Mutations in a nanobody designed against a Micropruina VOC family protein

Target, a VOC family protein from Micropruina sp.: MQLHHVQVIMPTGGDDGARAFWRDAVGLTEVTPPPELAGRPVRWFRAFDSSGAITLEVHVLADEQFVPARMAHPAILVDSVATLETLGERIASAGFELSWAQRTSFAGYQRFHCWDAFGNRVEVMTPTQ

Starting nanobody, numbered sequentially along the chain: QVQLVESGGGLVQAGGSLRLSCAASGFTISSAYAWWYRQAPGKEREWVAAIQSSNSPSWYADSVKGRFTISRDNAKNTVYLQMNSLKPEDTAVYYCNVMERGEDDSYDRYWGQGTQVTVSA

Computed backbone of the complex, before any changes:
Amino acid sequence: MQLHHVQVIMPTGGDDGARAFWRDAVGLTEVTPPPELAGRPVRWFRAFDSSGAITLEVHVLADEQFVPARMAHPAILVDSVATLETLGERIASAGFELSWAQRTSFAGYQRFHCWDAFGNRVEVMTPTQ
Amino acid sequence: QVQLVESGGGLVQAGGSLRLSCAASGFTISSAYAWWYRQAPGKEREWVAAIQSSNSPSWYADSVKGRFTISRDNAKNTVYLQMNSLKPEDTAVYYCNVMERGEDDSYDRYWGQGTQVTVSA
Repeated sequence: MQLHHVQVIMPTGGDDGARAFWRDAVGLTEVTPPPELAGRPVRWFRAFDSSGAITLEVHVLADEQFVPARMAHPAILVDSVATLETLGERIASAGFELSWAQRTSFAGYQRFHCWDAFGNRVEVMTPTQ
Repeated sequence: QVQLVESGGGLVQAGGSLRLSCAASGFTISSAYAWWYRQAPGKEREWVAAIQSSNSPSWYADSVKGRFTISRDNAKNTVYLQMNSLKPEDTAVYYCNVMERGEDDSYDRYWGQGTQVTVSA
């Protein structure tokens, strides 16, 4: 079994903040949802490998009652420590909260945690040898 | 004891300005996320503005963009909402919400009791 996508919540009208984080800082591509879902207040973001296959899909859904979860978060794998560091630098330089405090506390991995415009927690990690 | 206390609400004429304050005690806001929400009688709570742990970036609901400014003063442990060009539609109880990062990257979330803003025509 594989994860198809993760859904993250934003406040109504938060589209620019979602794009600033997922598209501009994380580097995902914004895509149009399927026509049968076009009426929903949701933004779709994808990552692709070099063959054009989808490797990550994030749905950011607007909710009028949005309050970020205290601890619940997705964890995203990247290919190398170099990629992890480059991505961490880009997210932090964009002004988003980012922490290396737990960089090595998960044996076999390096990681950082970051938070989007609305306080949603995101983990980014890579295996190490 | 952790507290958030909003102040600066009141009655103002349309076109006027108010500055709301959200003073934190029992924790520091230097690494905290802050939001303003509002709730008019008989309506759902509405998000108004968000600010990161720095004064940039910040985001606003479409209904207040260009009129309201969220900011913080870490030395005073306080978050502000500057409200300009006020309209009767802005009448609501305004709530401050703060999320503080802990040492283990866990977050604690705090709400204030609210401050009433009333905008007369």

All structures and binding effects below are model predictions, and experiments could show otherwise.

(1) The first variant is W35K/E103S/D104S. In CDR1, W35 rests against target P68 and F118, while in CDR3, E103 has no stable contact and D104 only grazes target Q102. Predicted binding is reduced, and no reliable pose emerges. Placing a charge against a hydrophobic patch is the likeliest cause, although the mutations are not tested separately.

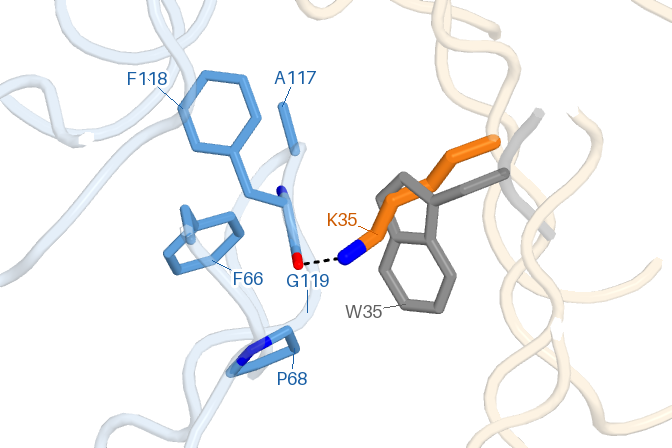
W35K near target P68 and F118, with the old side chain in gray, the new one in orange and target residues in blue. Only one of the repeated predictions is pictured each time, with dashes for its possible hydrogen bonds; some don't hold up in repeat predictions, and the text doesn't count them.

(2) S56I/D104Y/S106R replaces a CDR2 serine that brushes target G95, the marginal D104, and a CDR3 serine lying against target M71. The variant leaves predicted binding essentially unchanged and is not retained. I56 and Y104 remain peripheral. R106 contacts target R70 and M71, but charge repulsion from R70 may offset the added packing.

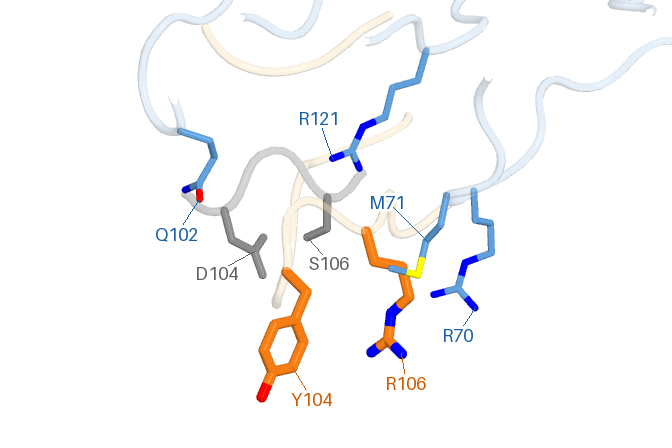
S106R and D104Y beside target R70, M71, Q102 and R121.

(3) In P57H/R101N/D105T, the original CDR2 proline sits against target G95. R101, in CDR3, lies along target E97 and W115 and forms a salt bridge with E97. D105 also contacts W115 and hydrogen-bonds to target S99 and, through its backbone, R121. Predicted binding is reduced, with no dependable pose. Several contact sites change at once, so none can be singled out.

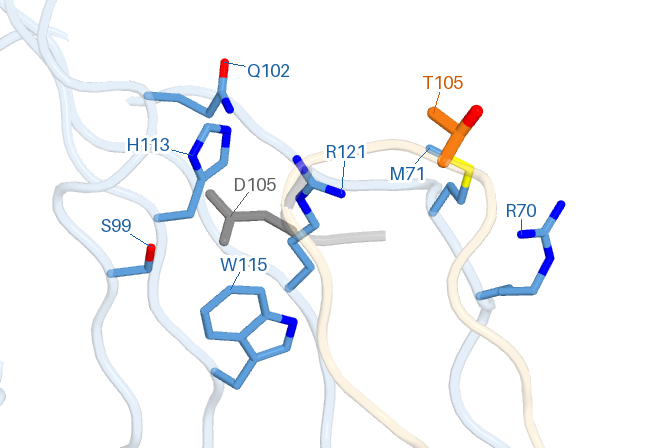
D105T, overlaid on the parent's pose, near target S99, W115 and R121.

(4) R101I alone replaces the arginine paired with target E97. Predicted binding stays about the same, and the parent sequence is kept. Isoleucine loses the salt bridge but still packs against target E97 and W115, which suggests that the charge here is dispensable.

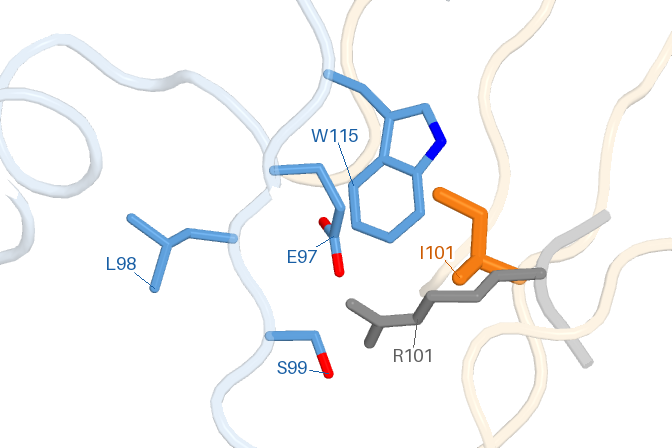
R101I beside target E97 and W115.

(5) S31R/R101I/Y107T combines that mutation with changes at S31 in CDR1, which has no lasting contact, and Y107 in CDR3, which leans on target W115. Predicted binding is improved, and this variant becomes the parent sequence. R31 now supplies a salt bridge to target E97, and T107 hydrogen-bonds with target R70. Since R101I alone is neutral, the gain probably requires one or both of the other mutations.

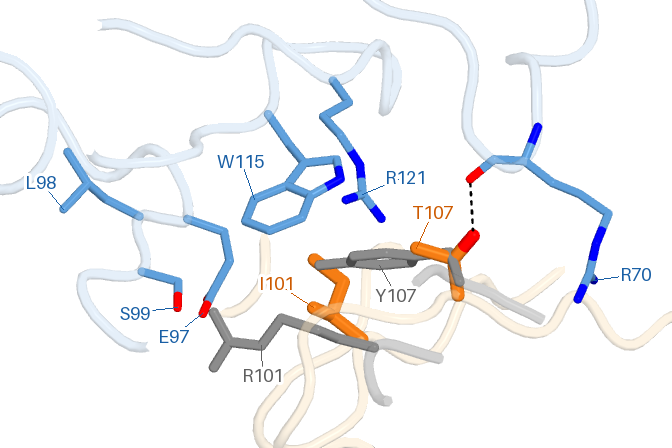
Y107T and R101I with target R70, E97 and W115.

(6) S106W enlarges a serine that, in the new parent sequence, only skims target R121. There is no appreciable change in predicted binding, and the mutation is dropped. The tryptophan reaches target M71, as R106 does in variant 2, so added bulk at this site appears to offer little.

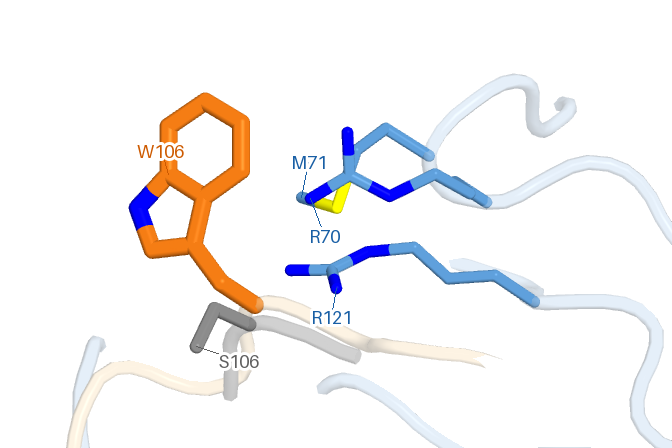
S106W near target R70, M71 and R121.

(7) D105G removes the side chain that bonds to target S99 and contacts W115. Predicted binding is roughly unchanged, and D105 stays. Glycine gives up both interactions but keeps the backbone hydrogen bond to target R121, implying that the aspartate side chain contributes little overall.

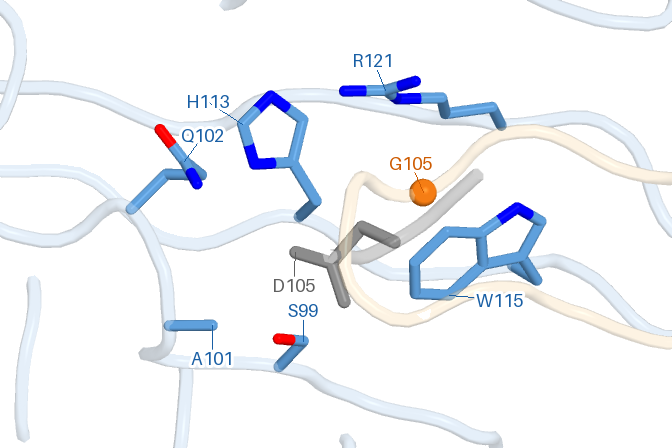
D105G with target S99, W115 and R121.

(8) S54L alters a CDR2 serine with no consistent target contact. The effect on predicted binding is negligible, and the parent sequence stands. Leucine makes only glancing contact with target G95, probably burying too little surface to matter.

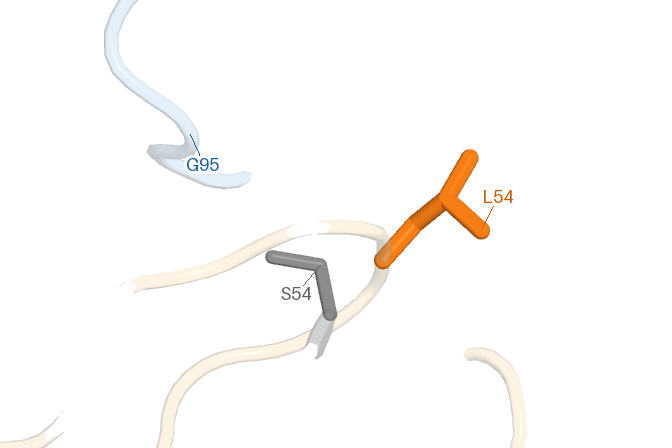
S54L near target G95.

(9) I101P replaces the isoleucine lying against target E97 and W115. This variant has reduced predicted binding. Proline keeps both contacts, but binder D105 loses its hold on target S99 and W115, and binder R31 no longer packs against E97. Because deleting the D105 side chain is tolerated, a broader distortion of CDR3 by proline's constrained backbone is a plausible explanation.

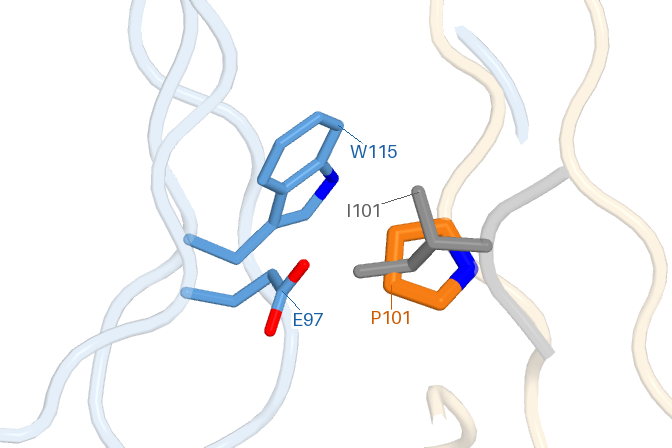
I101P beside target E97 and W115.

(10) Y33F removes the hydroxyl from a CDR1 tyrosine that hydrogen-bonds to the target backbone at E97, W115 and D116 and packs against E97, W115 and A117 to G119. Predicted binding is improved, and the mutation is carried forward. The ring still meets target E97, W115 and G119, while binder Q52 gains a hydrogen bond to the D116 backbone. Q52 may thus take over part of the hydroxyl's role.

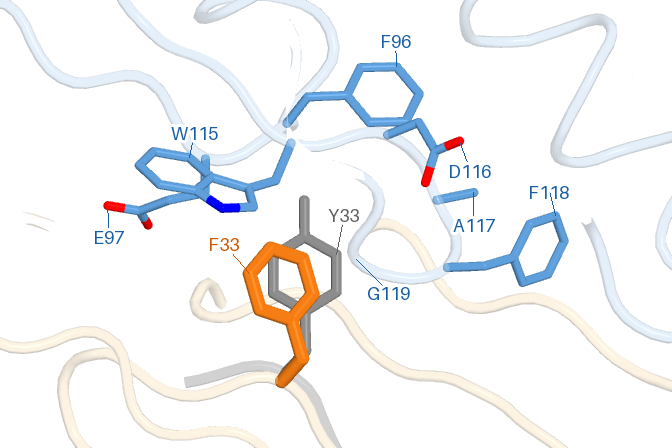
Y33F among target E97, W115, D116 and G119.

(11) S56G trims the CDR2 serine at the fringe of target G95. It improves predicted binding and joins the parent sequence. Glycine is just as marginal a contact, but binder S53 now packs against target E97. The benefit may come from backbone freedom that lets the loop settle.

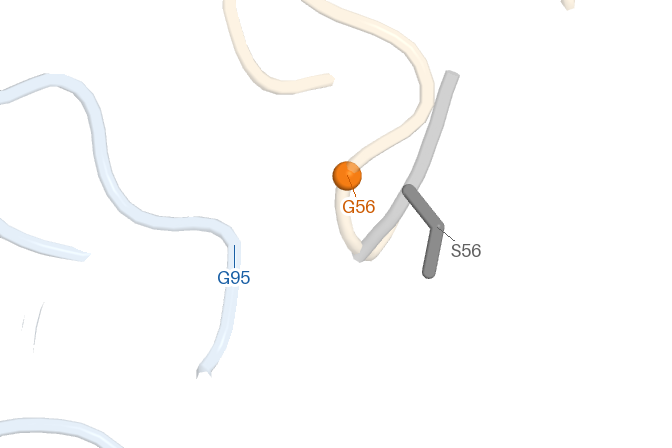
S56G near target G95.

(12) P57I/E103I/D105L places branched hydrophobic residues at three sites. Beforehand, P57 rests on target G95, E103 grazes target A101, and D105 engages target S99, W115 and R121. Predicted binding is greatly reduced. I57 still meets G95, I103 stays peripheral, and L105 contacts target Q102, H113 and W115. However, binder W35 and W47 both lose target F118, and binder Q52 no longer packs against F96. This loss of aromatic packing may explain the drop, which cannot be assigned to one mutation.

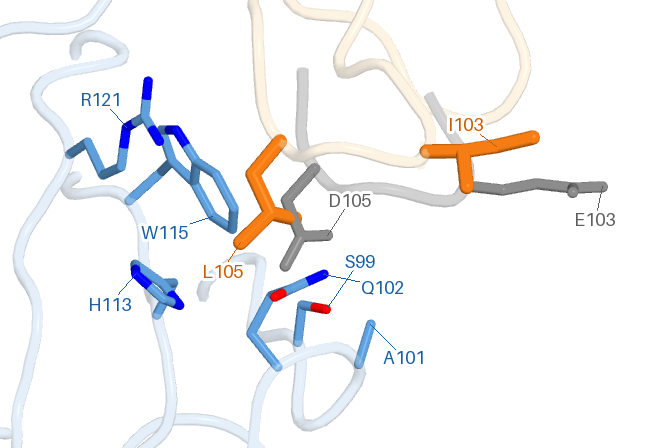
D105L and E103I with target A101, Q102, H113 and W115.

(13) S54G removes a side chain that now lightly touches target G95. Predicted binding is about the same, so serine remains. Glycine makes no persistent contact. Taken with S54L, this suggests that position 54 matters little in these backgrounds.

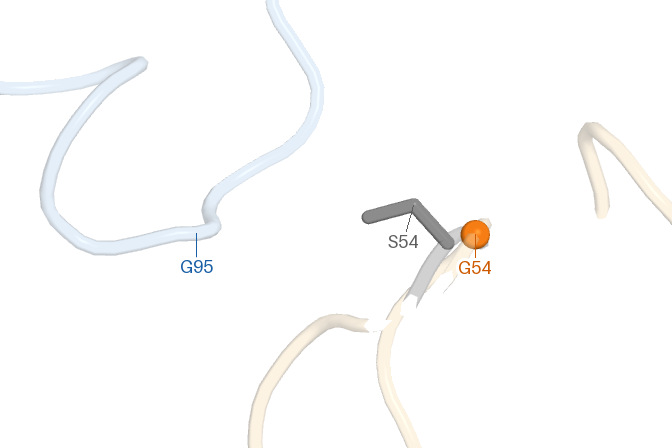
S54G near target G95.

(14) P57T on its own replaces the proline packed against target G95. The result is a large reduction in predicted binding. Threonine scarcely reaches G95, binder Q52 loses its bond to the target D116 backbone, and binder S53 stops packing against E97. In this background, proline may hold CDR2 in the shape those contacts need.

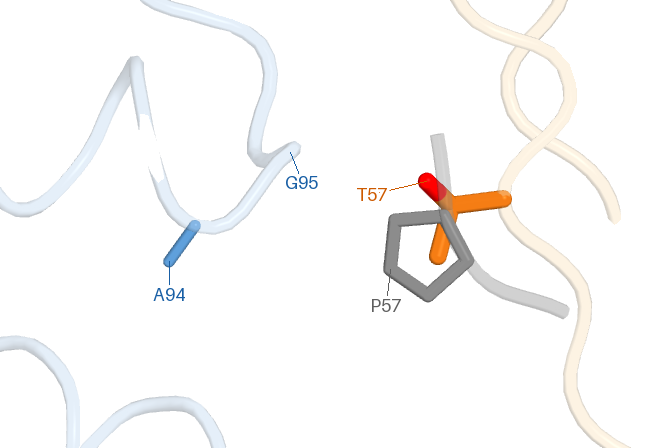
P57T beside target A94 and G95.

(15) F33Y/Q52N/P57T restores the tyrosine, shortens the CDR2 glutamine and repeats the threonine mutation. In the parent sequence, F33 contacts target E97, W115 and G119, and P57 contacts G95. Q52 lies against target F96 and bonds to the backbone of E97 and D116. Predicted binding is greatly improved, and all three mutations are adopted. Y33 again bonds to the target backbone at E97 and W115, N52 bonds to E97 and the G95 backbone, and T57 packs against G95. Elsewhere, binder W35 gains a bond to the target A117 backbone, and framework Y37 and E44 move from target F66 and Q65 to P11 and T12. Since P57T alone is harmful and phenylalanine is earlier preferred at 33, the mutations probably act together, with the shorter N52 perhaps making room for the hydroxyl and reseating CDR2.

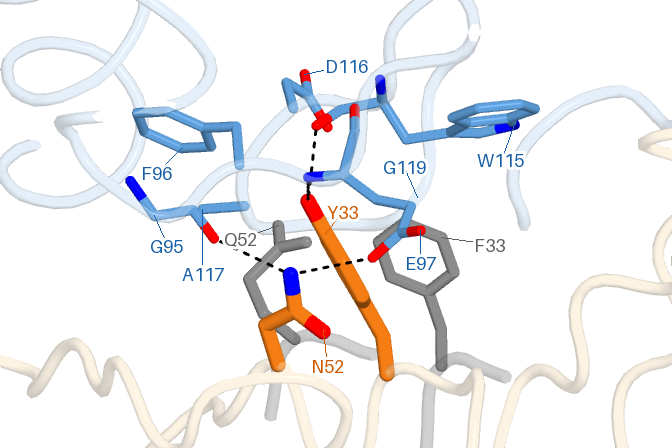
F33Y and Q52N with target G95, E97, W115 and D116.

(16) T57G deletes the threonine side chain resting on target G95. Predicted binding is sharply reduced. Glycine has no stable contact, and binder Y37, E44 and E46 lose their contacts with target P11 and T12. Position 57 appears to need a side chain against G95, and adjacent glycines at 56 and 57 may also leave the loop too flexible.

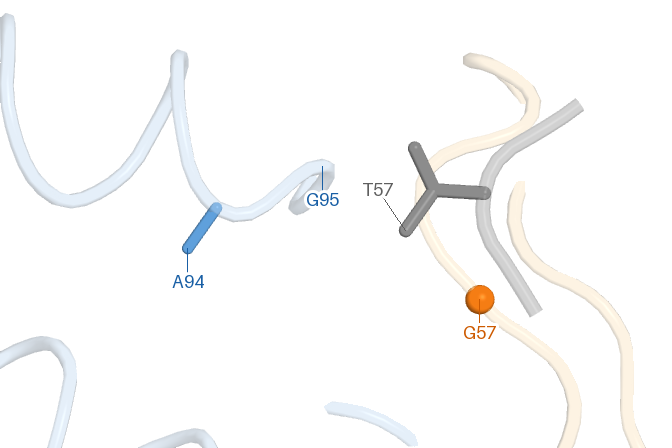
T57G beside target A94 and G95.

The best design is variant 15, which differs from the start by S31R/Q52N/S56G/P57T/R101I/Y107T. Its interface is modelled with confidence, and its predicted binding is greatly improved over that of the starting nanobody.

Final sequence: QVQLVESGGGLVQAGGSLRLSCAASGFTISRAYAWWYRQAPGKEREWVAAINSSNGTSWYADSVKGRFTISRDNAKNTVYLQMNSLKPEDTAVYYCNVMEIGEDDSTDRYWGQGTQVTVSA

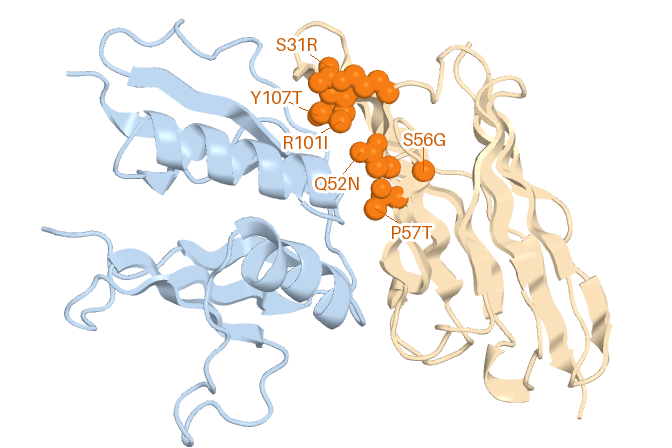
The final complex, with the target in pale blue, the binder in pale orange and side chains that differ from the start as orange spheres.

For this target, the predictions favor a binder that covers G95 to E97 and W115 to G119 with aromatic and other nonpolar side chains while hydrogen-bonding to the exposed backbone. Binder Y33 and I101 lie against target E97 and W115, W35 and W47 against F118, and W59 against F96 and A117. Around this core, binder R31 and K65 pair with target E97 and D16, and the framework contacts target P11 and T12, although none of these contributions is isolated.

In CDR2, the predictions favor glycine at 56 and a compact side chain at 57 that reaches target G95: proline alongside Q52, or threonine alongside N52 and Y33. Binder position 101 accepts arginine or isoleucine, and positions 54, 105 and 106 tolerate the single mutations tried without gain. The changes to avoid are proline at 101, glycine at 57, threonine at 57 without its partner mutations and, less certainly, lysine at 35 or any combination that pulls the binder's tryptophans away from target F118.